Client: Which surface of Putative FAS1 domain-containing protein 081L, from Invertebrate iridescent virus 3, does this 77-residue minibinder cover?

The target sequence is: MSFMVPTTFAAPQTYRLPCPTIQVQTLGPIVPSVWTIVSRYEPFRQLVVQAHLQDFLNDPQTIVTVMAPLCIPTSQTTQLVCTDASTSPTRVSVLDLSFEASLAMVQSVSVPGVLTTDTMNQSNYTAYRTHHPYRMLHVKSKPTILLNNTSHIVVGNVVASNGLVHIVDQFPMPI

The starting binder is: MTKLQRYERRFLDLIFVGASQREMRRYLRALVEEAKKSKEAREFLRNIGKYLYNALEDEEDRRYLERSLRELERMEQ

The two are predicted to dock like this:
């Protein structure tokens, strides 16, 4: 298997944000990219850097929705490494995860196109393709949105210049 | 790198990158043996058990995992 970012995905389901409750920044060209938004969450930021995906998530021609977790698993403990959600992201030492694992992890939470919580709520259950060649994002919408049977959305529909970010409580491990 | 750290790193590769069923079986059997000798490895195996169960396709491997987890729980009593 090559270490390339997949370039062949199904067309995004929508490019518009259907939910009126998300606050869209209208300060002209200062809308942050997906990379800028997710880089605020230090353990996930390091995961993206180790995956060499900063440019992919910063590319204005790449429309993507990312589930940015507050906590990720590490190879060095049985514990999760978490961003403190109540303060500025804690700077974390470089994670000792392989490039291949880091790439696969970020791809598994990156959905091509714009995937809003309104779209997720249209069905009780939907599986969405990700940028990972084999992993899906499994979404149960009732009673609250649950990703891969493990993760809940903390802050949804964060608008980026090149997509959307959902801040989630923990990494949505594949099922 | 400690032996447990090698299992932890390998686990994420197996789950996210993928591995053959033979590789997963070998990993599982080795990790179960380590869990008999180390409380930390036993706790790790318990924590990842459901992900390994979902990744294993062979019913005999799944039964081995379930049986092993039950035996390890008994050791803690």
């Amino acid at each position: 298997m090559s270490f390339m970012v997949p370039t062949t995905f199904a067309a995004p389901q929508t490019y518009r944000l259907p939910c009126p409750t998300i606050q869209v920044q209208t300060l002209g060209p200062i809308v942050p990219s997906v990379w800028t938004i997710v880089s605020r969450y230090e353990p996930f930021r390091q995961l993206v850097v180790q995956a060499h995906l900063q440019d992919f998530l910063n590319d204005p021609q790449t429309i993507v929705t990312v589930m940015a977790p507050l906590c990720i698993p590490t190879s060095q403990t049985t514990q999760l490494v978490c961003t403190d959600a109540s303060t500025s992201p804690t700077r974390v030492s470089v994670l000792d995860l392989s490039f291949e694992a880091s790439l696969a992890m970020v791809q598994s939470v990156s959905v091509p196109g714009v995937l809003t919580t309104d779209t997720m709520n249209q069905s009780n259950y939907t599986a969405y393709r990700t940028h990972h060649p084999y992993r899906m994002l499994h979404v149960k919408s009732k009673p609250t949105i649950l990703l891969n049977n493990t993760s809940h959305i903390v802050v949804g529909n964060v608008v980026a210049s090149n997509g959307l970010v959902h801040i989630v409580d923990q990494f949505p491990m594949p099922i | 790198m400690t032996k447990l750290q090698r299992y932890e790193r390998r686990f994420l590769d197996l789950i996210f990158v993928g591995a053959s069923q033979r590789e997963m079986r070998r990993y599982l059997r080795a990790l179960v043996e380590e869990a008999k000798k180390s409380k930390e490895a036993r706790e790790f195996l318990r924590n990842i058990g459901k992900y390994l169960y979902n990744a294993l396709e062979d019913e005999e491997d799944r039964r081995y995992l379930e049986r092993s987890l039950r035996e390890l729980e008994r050791m803690e009593q």

Consultant: The site combines a helical stretch with surrounding loops, and mixes hydrophobic and polar residues. All structures and binding effects discussed here are predictions, not measurements.

Client: What happens with F11I+F16V?

Consultant: Binder Phe11 and Phe16 sit in helix 1, with unknown contacts because the starting design cannot be placed reliably on the target. The variant ranks lower and is dropped. Its placement is also uncertain, so contacts offer no explanation.

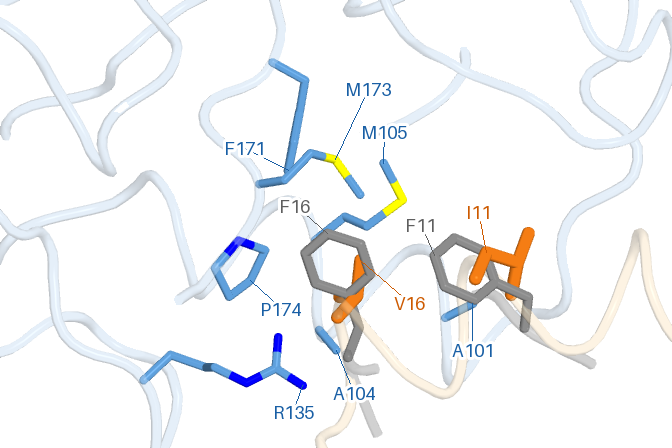
F11I+F16V is shown with old side chains in gray, new ones in orange, and target residues, including Met105, Phe171 and Met173, in blue. Throughout, dashed lines are the polar contacts of just the one model drawn; the discussion ignores those that don't recur across predictions.

Client: And V17P?

Consultant: Binder Val17, also in helix 1, has no assignable partner. The predicted effect is negative, and the starting design remains the current lead. No dependable pose emerges, but proline lacks a backbone amide hydrogen and may disturb the helix.

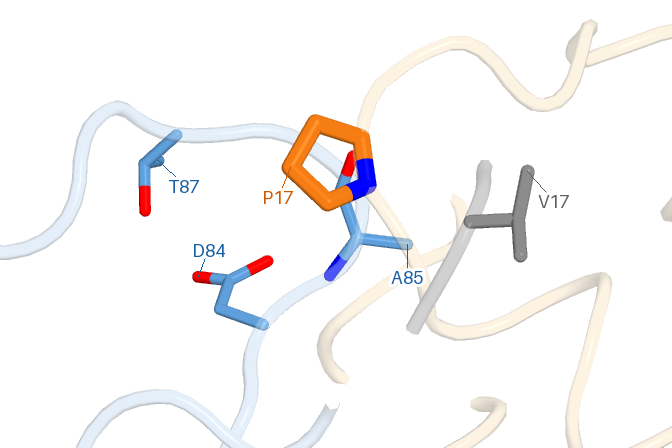
V17P is shown near target Asp84, Ala85 and Thr87, with the old binder laid onto the new pose.

Client: How about E8I+I15Q?

Consultant: This removes a charge at binder Glu8 and adds polarity at Ile15, both helix 1 residues with undetermined contacts. The ranking is essentially unchanged, and neither mutation is kept. The binder's position is still unresolved.

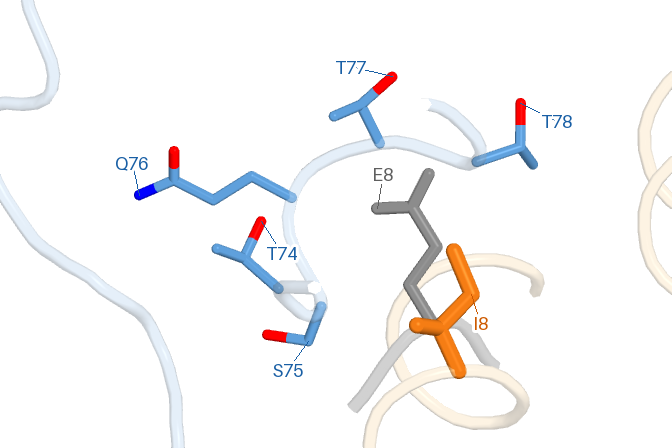
E8I is shown with the target stretch from Thr74 to Thr78.

Client: What does E8D+L12Q do?

Consultant: It shortens binder Glu8 and makes Leu12, a helical turn away, polar. Neither has established contacts. The pair is computed to be favorable and becomes the current lead.

A credible pose now appears. Binder Asp8 hydrogen-bonds to target Ser75 and the backbone of Gln76, and rests against Gln76. Binder Gln12 hydrogen-bonds to the backbone of target Asp96 and Ser98 and lies against Leu97. These polar groups may anchor the helix to the target's loops, though neither mutation can take the credit alone.

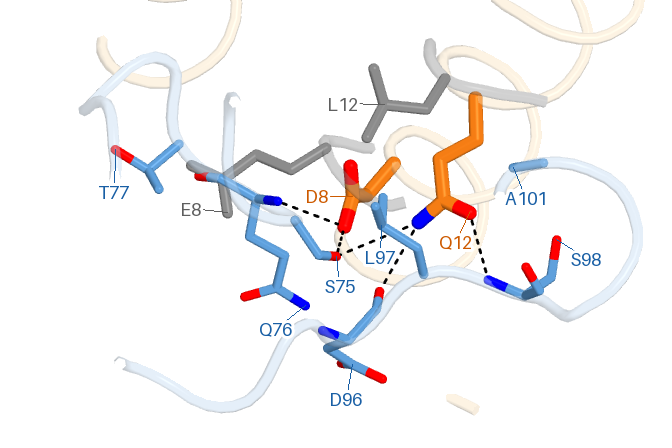
E8D+L12Q is shown with target residues including Ser75, Gln76, Asp96, Leu97 and Ser98.

Client: What about Q12Y?

Consultant: This puts an aromatic ring in place of binder Gln12, which contacts target Asp96, Leu97 and Ser98. The variant ranks higher and takes over as the current lead.

The pose shifts. Binder Tyr12 nestles against target Leu97, Met105 and Met173 and hydrogen-bonds to the Pro73 backbone. Tyrosine plausibly suits this spot because its ring covers hydrophobic side chains while its hydroxyl can satisfy a backbone group. Elsewhere, binder Phe11 reaches target Met173 and binder Asp13 bonds to target Ser98, while binder Asp8 loses its bond to target Ser75. Some of the benefit may therefore come from repositioning.

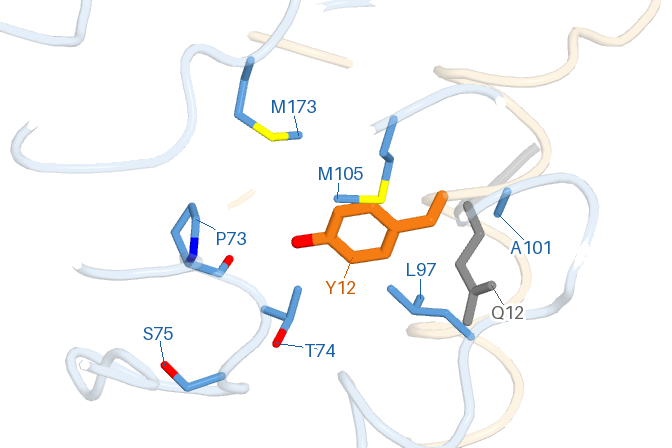
Q12Y is shown with target residues including Pro73, Leu97, Met105 and Met173.

Client: How does R46K fare?

Consultant: Binder Arg46, in helix 3, has no persistent contact with the target. The predicted effect is neutral, so arginine stays. Lysine keeps the charge and likewise finds no partner, which probably explains the tie despite some contact changes elsewhere.

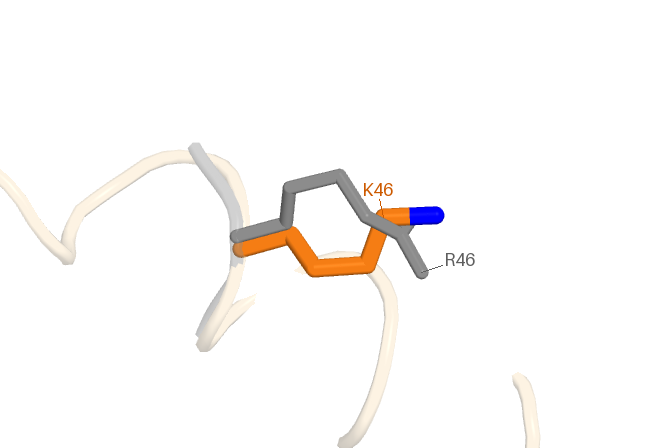
R46K is shown with no target residue close enough to draw.

Client: And D8T+E66K?

Consultant: In the current lead, binder Asp8 only grazes target Thr74 and Gln76, and binder Glu66, in helix 4, has no lasting partner. The predicted effect is large and positive, and both mutations are carried forward.

Binder Thr8 hydrogen-bonds to the backbone of target Ser75, while binder Lys66 remains unengaged. Binder Met1, Tyr12 and Phe16 gain packing against target Asp96, Ile72 and Arg135, respectively, although Phe16 gives up target Ser108 and His132. A small neutral side chain may fit beside the loop more easily than a carboxylate, which is costly to strip of water. The charge reversal at binder position 66 could also matter, and the two effects cannot be separated.

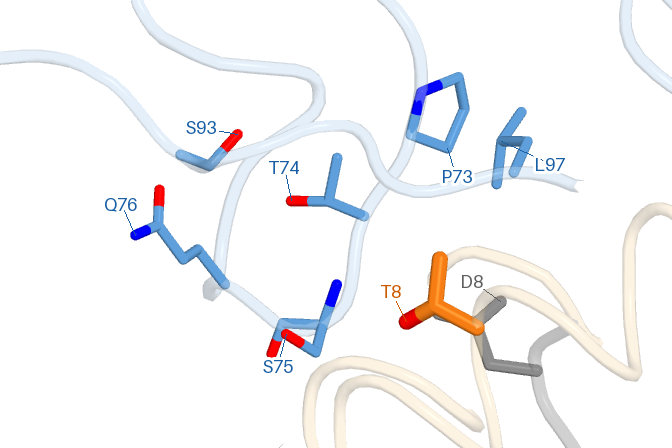
D8T is shown with target residues including Thr74, Ser75 and Gln76.

Client: What comes of Q5E+Y12F?

Consultant: Binder Gln5, in helix 1, just brushes target Val94. Binder Tyr12 sits among target Ile72, Leu97, Met105 and Met173 and bonds to the Pro73 backbone. This variant is computed to be unfavorable and is set aside.

Binder Glu5 gains a hydrogen bond to target Ser93. Binder Phe12 keeps the hydrophobic partners but loses the backbone bond. The missing hydroxyl is a plausible cause, though the added charge may contribute.

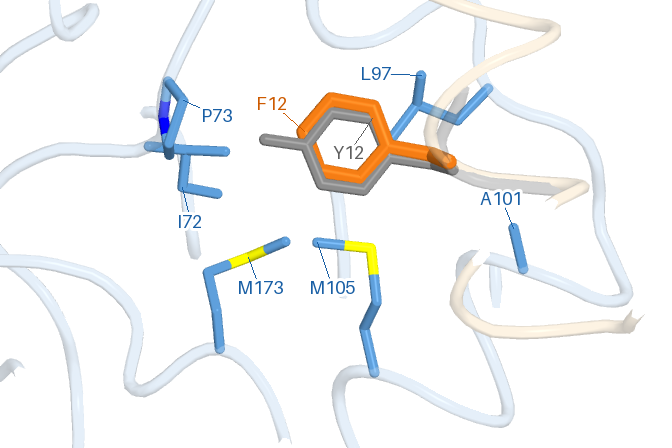
Y12F is shown with target residues including Ile72, Pro73, Leu97 and Met105.

Client: What about L4Y+F16M?

Consultant: Binder Leu4, early in helix 1, leans on target Ser75. Binder Phe16 covers a broad patch formed by target Ala101, Ala104, Met105, Arg135, Phe171, Met173 and Pro174. The variant ranks lower, so the current lead stands.

Binder Tyr4 stays against target Ser75 and adds a hydrogen bond through its own backbone. Binder Met16 no longer reaches target Phe171 or Met173. A flexible chain may fill this patch less well than a ring, but that change is not isolated here.

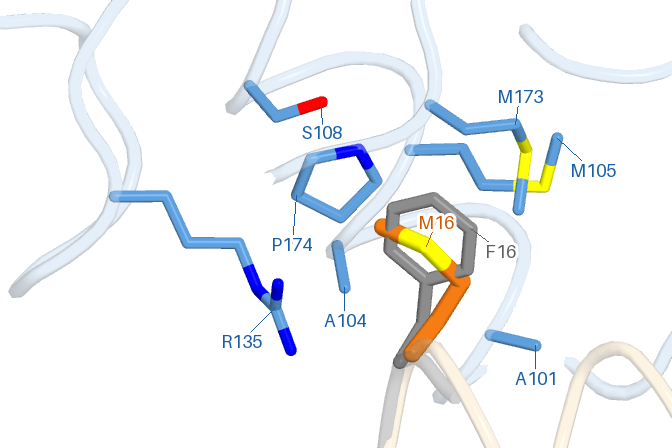
F16M is shown with target residues including Ala104, Met105, Arg135 and Pro174.

Client: How does I15W+Y51V turn out?

Consultant: Binder Ile15 touches target Pro174, and its backbone hydrogen-bonds to target Arg135. Binder Tyr51, in helix 3, lies against target Thr150 and Met173. The predicted effect is strongly negative, and both mutations are discarded.

The binder can no longer be placed with confidence. Tryptophan may crowd its neighbors, valine may be too short to replace the ring, or both.

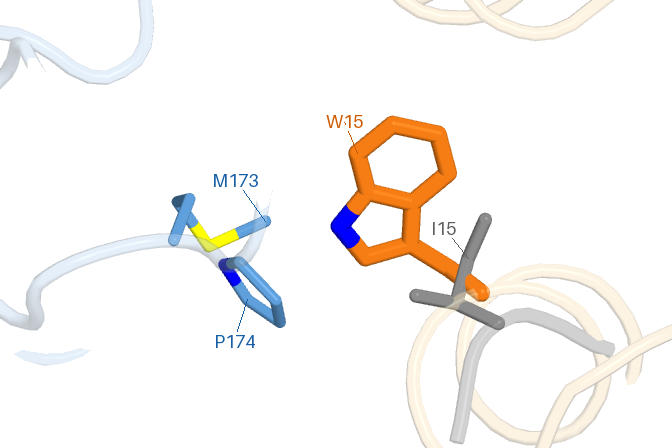
I15W is shown with target Met173 and Pro174.

Client: And Y12F+Q77R?

Consultant: Binder Tyr12 has its hydrophobic contacts and its bond to target Pro73, while Gln77, at the binder's end, makes no sustained contact. The pair ranks lower and is not kept.

Binder Arg77 also stays free. Binder Phe12 again lacks the backbone bond, and here loses target Ile72 as well. Seeing Y12F fall behind with different companions strengthens the inference that the hydroxyl matters, without proving it.

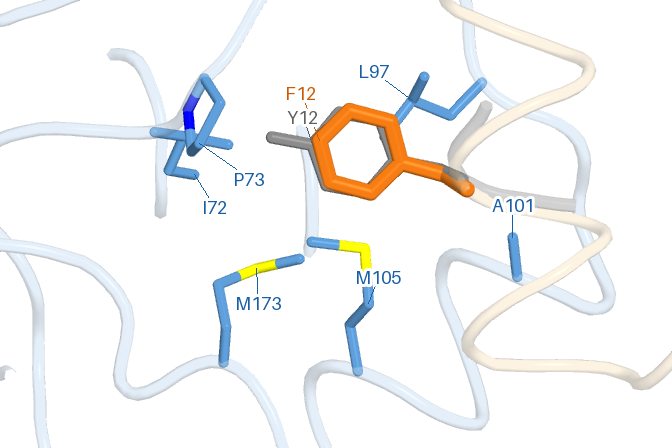
Y12F is shown beside target residues including Ile72, Pro73 and Met173.

Client: What does Y12W do on its own?

Consultant: It enlarges the ring of binder Tyr12, which contacts target Ile72, Pro73, Leu97, Met105 and Met173. The mutation is computed to be highly unfavorable, so tyrosine stays.

Binder Trp12 touches most of those residues but loses target Ile72 and the hydrogen bond to Pro73. Nearby, binder Arg9 loses its bond to the target Asp96 backbone and its packing with Leu97. The bulkier indole probably cannot reproduce tyrosine's geometry and unsettles its neighbors.

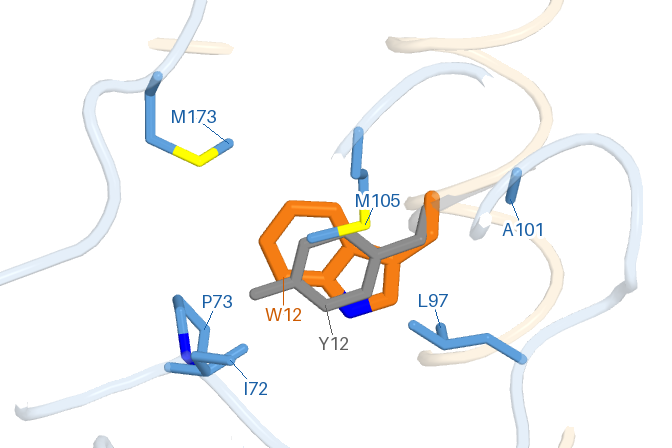
Y12W is shown with target residues including Ile72, Pro73, Leu97 and Met173.

Client: How about F16Y+E43Y?

Consultant: Binder Phe16 occupies the patch around target Met105 and Phe171, while binder Glu43, in helix 3, has no stable partner. The variant ranks about level with the current lead and is not adopted.

Binder Tyr16 retains that patch except for target Phe171, and binder Tyr43 meets target Thr78 and Gln79. Binder Arg9 loses its bond to the target Asp96 backbone. A similar ring seems tolerated at position 16, although gains and losses could be canceling out.

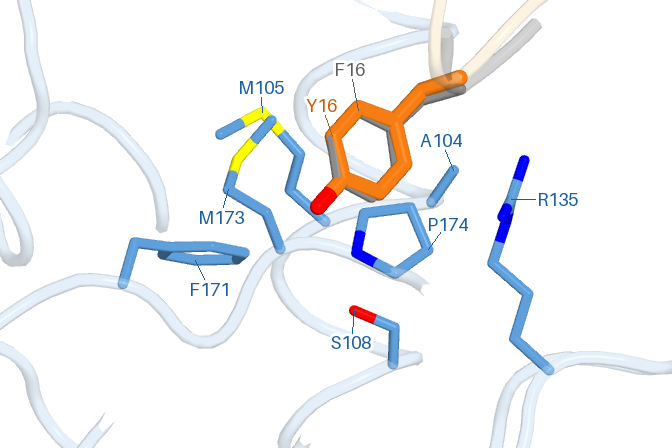
F16Y is shown with target residues including Met105, Arg135, Phe171 and Pro174.

Client: What happens with I15Q+F44Q?

Consultant: Binder Ile15 contacts target Pro174 and Arg135, and binder Phe44, in helix 3, rests on target Thr74 and Ser75. The variant ranks far lower and is dropped.

No reliable pose remains. Glutamine may be too polar to replace this packing, but the blame cannot be divided. The earlier neutral variant containing I15Q says little, since its parent had no defined interface to lose.

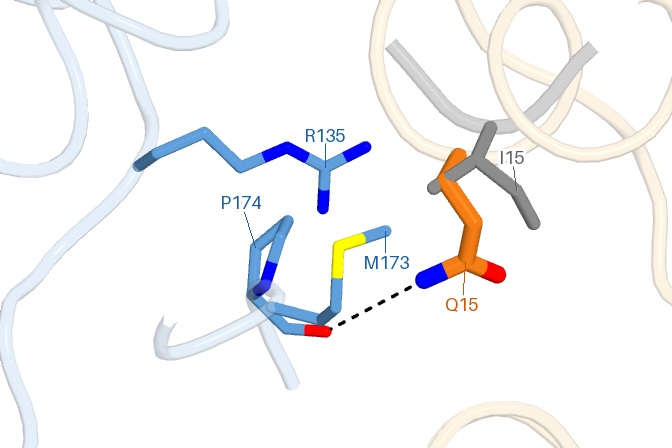
I15Q is shown with target Arg135, Met173 and Pro174.

Client: Which design is best overall?

Consultant: It is the one carrying E8T+L12Y+E66K relative to the start. It ranks far higher than the starting design, and its interface is predicted with confidence.

Its sequence is: MTKLQRYTRRFYDLIFVGASQREMRRYLRALVEEAKKSKEAREFLRNIGKYLYNALEDEEDRRYLKRSLRELERMEQ

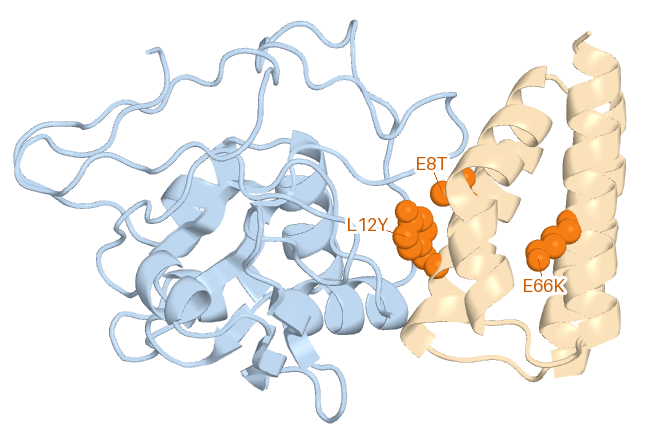
The whole final complex is shown with the target in pale blue, the binder in pale orange, and side chains that differ from the start as orange spheres.

Client: So what does this target want from a binder?

Consultant: The predictions favor an interface carried by binder helix 1. Position 12 does best with tyrosine, which combines packing against target Leu97, Met105 and Met173 with a bond to the Pro73 backbone. Binder position 16 appears to prefer an aromatic ring, and position 8 a small, neutral hydrogen-bonding side chain, though threonine's benefit is seen only alongside E66K. In the modelled complex, binder Arg9 adds a salt bridge to target Asp96, and binder Asp13 a hydrogen bond to target Ser98.

The predictions also favor keeping the hydrophobic support of binder Ile15, Phe44 and Tyr51, on evidence from paired mutations. They argue against enlarging the ring at binder position 12 and, less directly, against removing its hydroxyl or giving up the ring at position 16.